Engineer: The target is a galectin from Percomorphaceae: MGTVKNMFFSVGQTLTVVGVAKPDATNFEVNIGPNEQDIILHFNPRFNAHGDENAVVCNSFEGGSWCEEVRPDGFPFQQGEEFKIAIEFTPAEFIVSLTDGSTFSFPNRTGAETCSVIRFNGEVNIRSVEIK

The starting nanobody, numbered sequentially like the target, is: DVQLQESGGGLVQAGGSLRLSCAASGSISSLFLMGWWRQAPGKEREFVARIMSSGRTRLADSVKGRFTISIDSAENTLALQMNRLKPEDTAVYYCFAFLDRIYWGQGTQVTVSS

Predicted complex (target, then binder):
Amino acid sequence: MGTVKNMFFSVGQTLTVVGVAKPDATNFEVNIGPNEQDIILHFNPRFNAHGDENAVVCNSFEGGSWCEEVRPDGFPFQQGEEFKIAIEFTPAEFIVSLTDGSTFSFPNRTGAETCSVIRFNGEVNIRSVEIK
Amino acid sequence: DVQLQESGGGLVQAGGSLRLSCAASGSISSLFLMGWWRQAPGKEREFVARIMSSGRTRLADSVKGRFTISIDSAENTLALQMNRLKPEDTAVYYCFAFLDRIYWGQGTQVTVSS
């Protein structure tokens, strides 16, 4: 479980994550939020977890509750393989780009302009994190 | 920004071969990966192949064994060698590159006649 604190991620910037899912990974998470309790983008590739097989599940966690899930099509992840995730932060949405060239949007539900918590969970080795 | 330009599309008979190229405006070695998607008339875009800077490749099941993706560092181009073409390979082929985000070319038409 890895947490990056004191790393501000703001509207107009792109967060880029390079990592490797472990050979036996069941899932991993990238969580972005304004504090340690709230998540405005929960990005959760699931190889085999929570009743899902090869699905990307996204949500937000607000006031102690999960909100409406967003399940984009496709699953461009492989256990044991390097991946890249780029997340562009805009006033209206997060634009997420993945290793097969696919993109999808997740709404910026709270209208947040800055987040200070980026957390990584699950069976993954993170190689780099960059905000530009 | 990265500028991408495809070339090498055209008309070919079924069973034939065609080689697509994609030129990039910056050094191809600075990109995390490049690849190809295609779009047949009236269909959604579909993944064809990608190659990482490490040399690792992944191809769609529908083209495995027939298509090969490669990078020519000397020419600073991405290539897609397409062999044993079928009419169902008819599509506009788009090059993409992943750096800070996904960049797309304008596309090149491939038409496979029966």
């Amino acid at each position: 479980m890895g947490t990056v604190k004191n790393m501000f991620f703001s509207v107009g910037q792109t967060l880029t994550v390079v990592g490797v899912a472990k050979p036996d990974a069941t899932n991993f998470e990238v969580n972005i939020g304004p504090n340690e309790q709230d998540i405005i983008l929960h990005f959760n590739p699931r190889f085999n977890a929570h009743g899902d097989e090869n699905a990307v599940v996204c949500n937000s966690f607000e006031g102690g509750s999960w909100c409406e899930e967003v399940r984009p099509d496709g699953f461009p992840f492989q256990q044991g393989e390097e991946f890249k995730i780029a997340i562009e932060f805009t006033p209206a949405e997060f634009i997420v780009s993945l290793t097969d060239g696919s993109t999808f949007s997740f709404p910026n539900r709270t209208g947040a302009e800055t987040c200070s918590v980026i957390r990584f969970n699950g069976e993954v080795n993170i190689r780099s994190v960059e905000i530009k | 920004d990265v500028q991408l330009q495809e070339s090498g599309g055209g008309l070919v008979q079924a069973g034939g071969s065609l080689r697509l190229s994609c030129a990039a405006s910056g050094s191809i070695s600075s990109l995390f990966l490049m690849g190809w998607w295609r779009q047949a008339p009236g269909k959604e875009r579909e993944f064809v192949a990608r190659i990482m800077s490490s040399g690792r490749t992944r191809l769609a099941d529908s083209v495995k064994g027939r298509f090969t993706i490669s990078i020519d560092s000397a020419e600073n181009t991405l290539a897609l060698q397409m062999n044993r073409l079928k009419p169902e390979d008819t599509a506009v082929y788009y090059c993409f590159a992943f750096l800070d985000r996904i960049y797309w070319g304008q596309g090149t038409q491939v038409t496979v006649s029966s």

Analyst: Every structure and change in binding discussed here is predicted rather than measured.

Engineer: What does Phe32Tyr/Leu33Trp do in the binder's CDR1?

Analyst: It is computed to be favorable, and both substitutions are kept. Binder Phe32 lies against target Glu82, Phe83 and Lys84, and binder Leu33 against target Thr99. Afterward, the large Trp33 ring covers all four, while Tyr32 has no stable contact. Neither substitution can be credited alone.

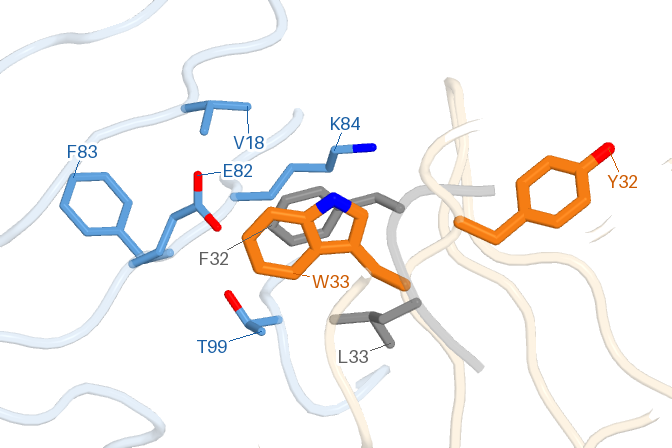
Phe32Tyr/Leu33Trp near target Glu82, Phe83, Lys84 and Thr99, with old side chains gray, new ones orange and target residues blue. Here and below, any dashes link polar atoms that lie close in one sampled model; only those that persist from model to model count as bonds in the text.

Engineer: And Phe96Lys in CDR3?

Analyst: The predicted effect is strongly negative. Binder Phe96 rests on target Asp100 and Gly101, and the variant cannot be placed reliably. This spot probably needs a flat ring more than a charge partner.

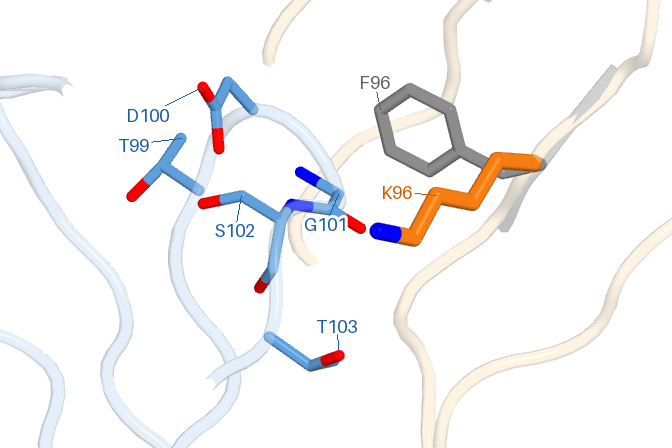
Phe96Lys overlaid on the earlier complex, near target Asp100 and Gly101.

Engineer: What about Arg50Glu in CDR2?

Analyst: It is computed to be very unfavorable. Binder Arg50 forms a salt bridge with target Glu81, and with glutamate no convincing complex emerges. Repulsion between the two acids is a likely reason.

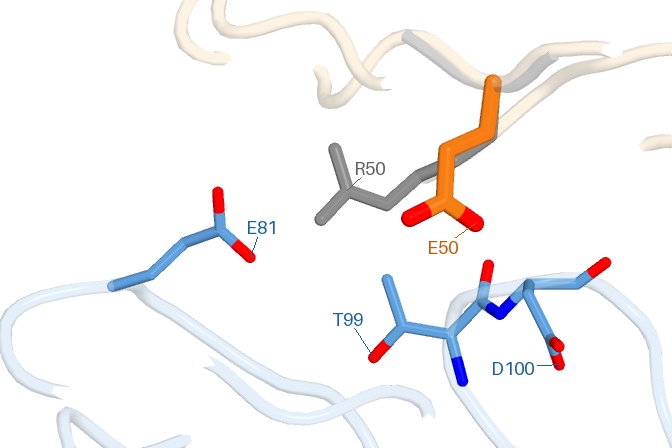
Arg50Glu overlaid on the earlier complex, near target Glu81, Thr99 and Asp100.

Engineer: How does Arg50Gln/Met52Leu fare?

Analyst: The predicted effect is sharply negative. Binder Arg50 pairs with target Glu81, and binder Met52 touches target Glu81 and Glu82, but the variant's placement is uncertain. Neutral glutamine cannot form the salt bridge, which may be the cause, though two residues change together.

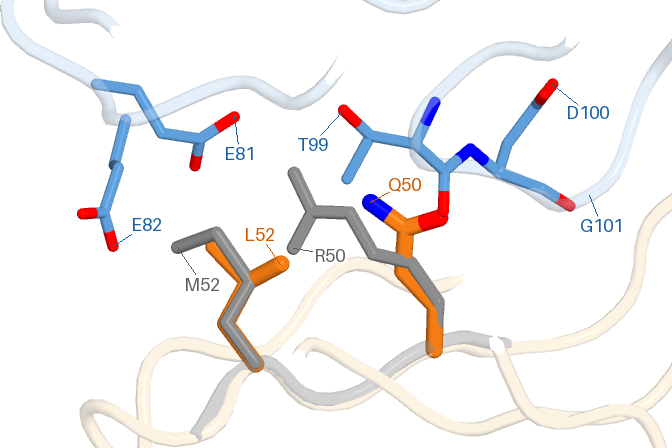
Arg50Gln/Met52Leu overlaid on the earlier complex, near target Glu81 and Glu82.

Engineer: What happens with Arg56Asn in CDR2?

Analyst: Its predicted effect is positive, so it joins the best design so far. Binder Arg56 only grazes target Gly80 and Glu81, and asparagine makes no lasting contact. The contacts do not explain the gain.

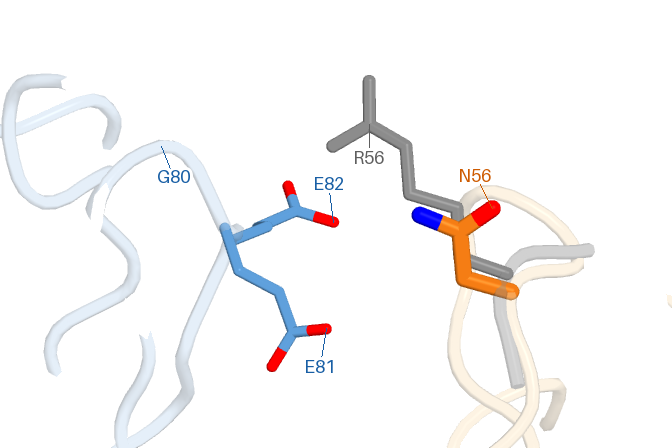
Arg56Asn beside target Gly80, Glu81 and Glu82.

Engineer: And Met52Leu by itself?

Analyst: That is computed to be favorable and carries forward. Leucine keeps methionine's contacts with target Glu81 and Glu82 but not Thr99, and binder Ser54 gains a backbone hydrogen bond to target Glu82. This points to Arg50Gln as the problem in the earlier pair.

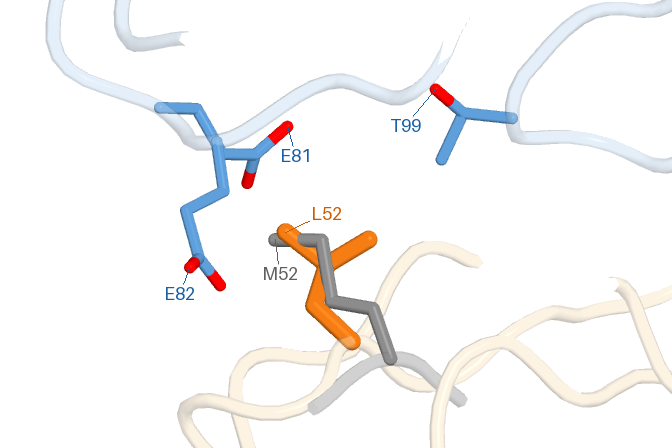
Met52Leu beside target Glu81, Glu82 and Thr99.

Engineer: What does Phe98Trp do in CDR3?

Analyst: It has a large negative predicted effect. Binder Phe98 sits against target Lys84 to Ala86 and Ser97 to Thr99. Tryptophan loses the Thr99 contact and a backbone hydrogen bond to Lys84, while binder Ser53 and Ser54 lose hydrogen bonds to target Glu82. The bigger ring may shift the binder.

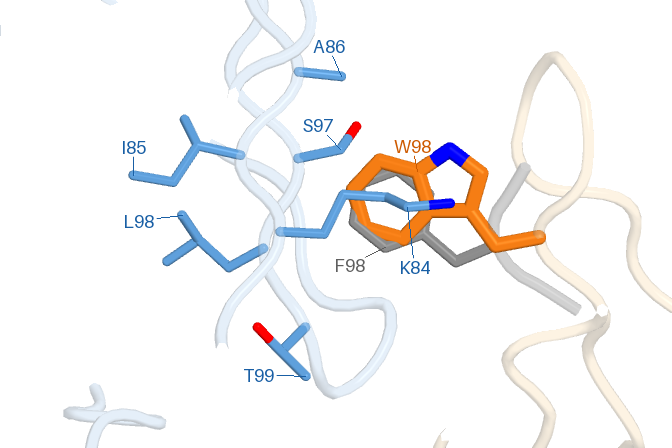
Phe98Trp among target Lys84, Ala86, Ser97 and Thr99.

Engineer: How about Leu31Ile/Trp33Ser in CDR1?

Analyst: The pair is computed to be favorable, and both stay. Binder position 31 has no persistent contact either way. Ser33 trades tryptophan's broad packing for a hydrogen bond to the target's Thr99 backbone. Binder Tyr32 now reaches target Val18 and hydrogen-bonds to Glu82, although binder Leu52 and Ser53 lose contacts. The small serine plausibly makes room for tyrosine, but its effect is not isolated.

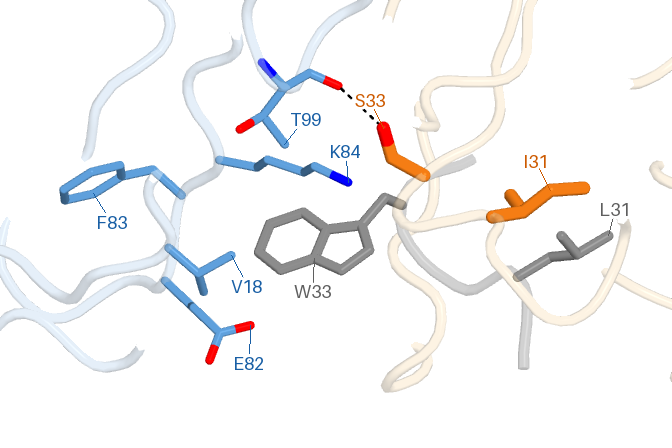
Leu31Ile/Trp33Ser near target Val18, Glu82 and Thr99.

Engineer: And Arg58Lys/Ile102Trp, spanning CDR2 and CDR3?

Analyst: This variant is computed to be highly unfavorable. Binder Arg58 forms a salt bridge with target Glu81, and binder Ile102 touches target Ser97 and Gly101. The variant has no dependable bound arrangement. Lysine's shorter reach or tryptophan's bulk could be responsible.

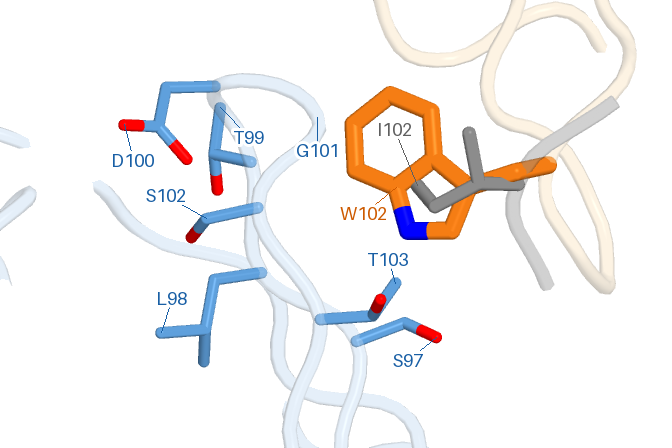
Ile102Trp near target Ser97 and Gly101.

Engineer: What comes of Tyr32Arg/Leu99Arg?

Analyst: The predicted effect is strongly negative. Binder Tyr32 covers target Val18, Glu82 to Lys84 and Thr99, while the backbone of Leu99, in CDR3, hydrogen-bonds to target Lys84. How the variant docks is unresolved. Added positive charges near that lysine may be repelled.

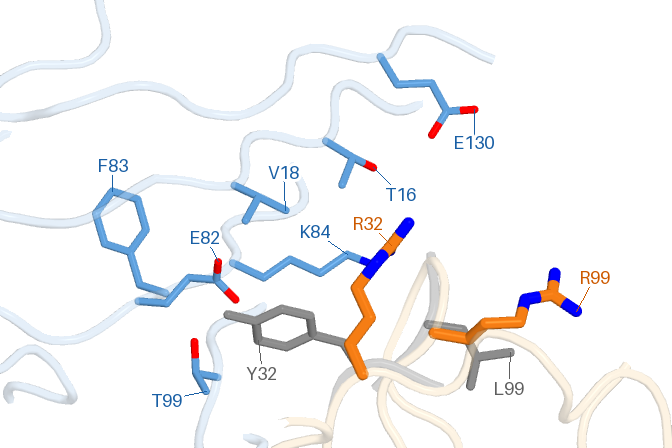
Tyr32Arg/Leu99Arg overlaid on the earlier complex, near target Val18, Glu82 and Lys84.

Engineer: What does Phe98Trp do now that the binder carries Ile31 and Ser33?

Analyst: Again it is computed to be very unfavorable. Tryptophan touches the same target residues as phenylalanine, but contacts elsewhere rearrange. Some form, while binder Tyr32, Arg58 and Ile102 lose their interactions with target Val18, Glu81 and Ser97, respectively. The larger ring seems a poor fit in either background.

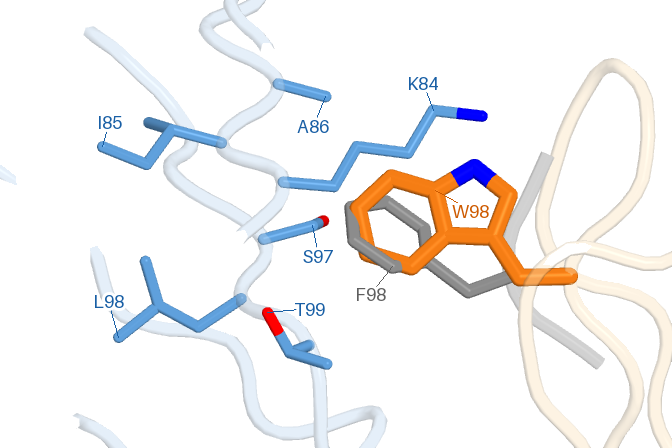
Phe98Trp among target Lys84, Ala86, Leu98 and Thr99.

Engineer: And Phe98Tyr?

Analyst: A large negative effect is predicted. Tyrosine keeps the ring's contacts and adds hydrogen bonds to the backbone of target Ala86 and Ser97, while binder Tyr32 loses target Val18. The contacts do not readily explain the drop, though burying a hydroxyl may cost more than those bonds repay.

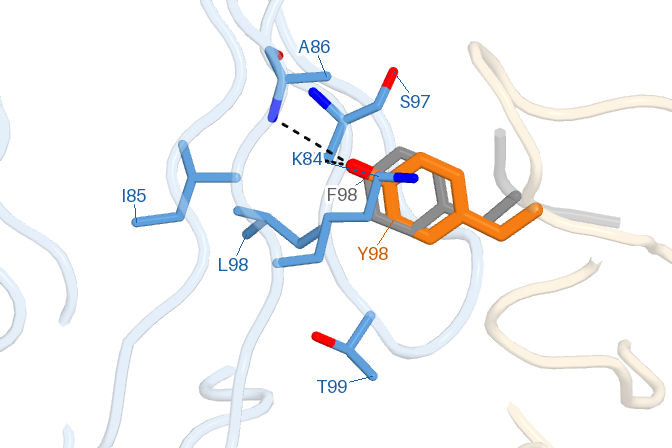
Phe98Tyr among target Lys84, Ala86 and Ser97.

Engineer: How does Tyr32His compare?

Analyst: It is computed to be roughly neutral, so tyrosine stays. Histidine covers the same target patch except Val18, hydrogen-bonding to Thr99 and the Lys84 backbone instead of Glu82 and the Phe83 backbone. Binder Arg58 also swaps its salt bridge for a hydrogen bond to the target's Phe75 backbone. Losing that bridge and the Val18 contact therefore seems insufficient to explain the results at binder position 98.

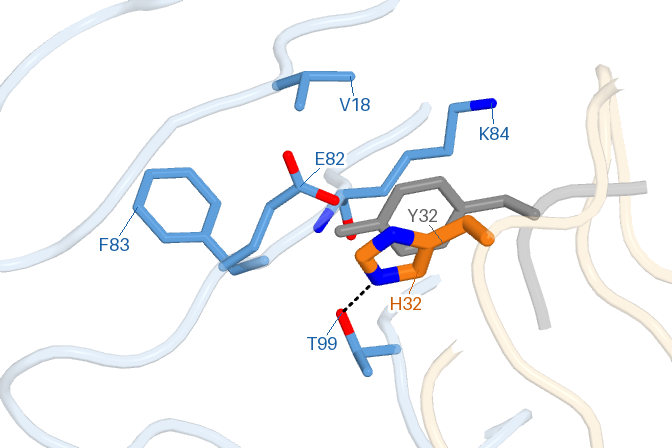
Tyr32His beside target Glu82, Phe83, Lys84 and Thr99.

Engineer: What about Arg101Lys in CDR3?

Analyst: Predicted binding is essentially unchanged, and arginine remains. Either side chain only brushes target Ser97, so this swap of like charges probably has little to disturb.

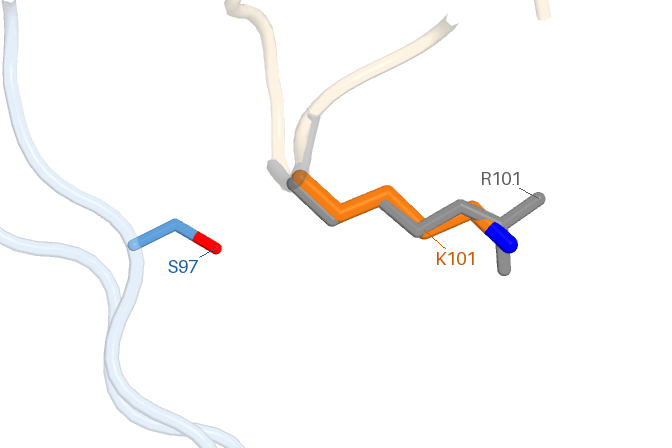
Arg101Lys near target Ser97.

Engineer: And Tyr32Ile/Phe98Ser?

Analyst: It is computed to be far less favorable than the best design so far. Both binder rings that meet target Lys84 and Thr99 are gone, and no trustworthy complex results. Lost aromatic packing is a likely cause, though each substitution's share is unknown.

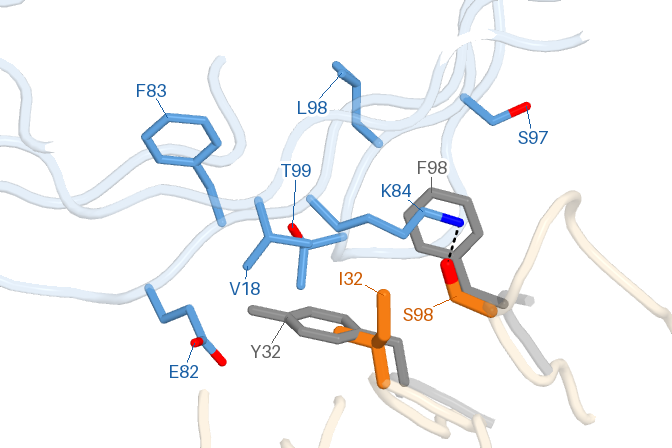
Tyr32Ile/Phe98Ser near target Glu82, Lys84, Ser97 and Thr99.

Engineer: Which design comes out best overall?

Analyst: The one carrying Leu31Ile/Phe32Tyr/Leu33Ser/Met52Leu/Arg56Asn, which is computed to be far more favorable than the start and has a confidently modelled interface: DVQLQESGGGLVQAGGSLRLSCAASGSISSIYSMGWWRQAPGKEREFVARILSSGNTRLADSVKGRFTISIDSAENTLALQMNRLKPEDTAVYYCFAFLDRIYWGQGTQVTVSS

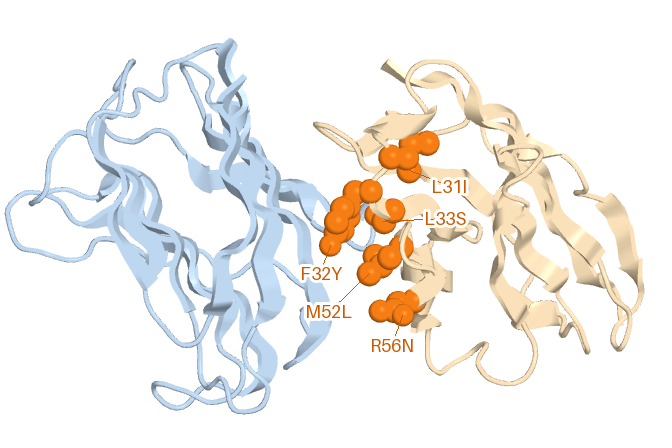
The whole final complex, with the target pale blue, the binder pale orange and side chains that differ from the start as orange spheres.

Engineer: What does this target want from a binder?

Analyst: The predictions favor phenylalanine at binder position 98, against the target strands carrying Lys84 and Ser97, and at 96, against target Asp100 and Gly101. They favor binder Arg50 opposite target Glu81. In CDR1, they favor a ring that can hydrogen-bond at 32, tyrosine or histidine, beside a small serine at 33, which arrives together with Ile31. Binder Leu52 and Asn56 are favored when introduced, though neither holds a steady contact in the final design.

The binder's framework Trp37 and Phe47 also meet target Asp100, and binder Arg58, Leu99 and Ile102 complete the interface, but none of these is varied alone. The predictions argue against reversing or removing the charge at binder position 50, putting lysine at 96, or enlarging the ring at 98, even by a hydroxyl that adds hydrogen bonds.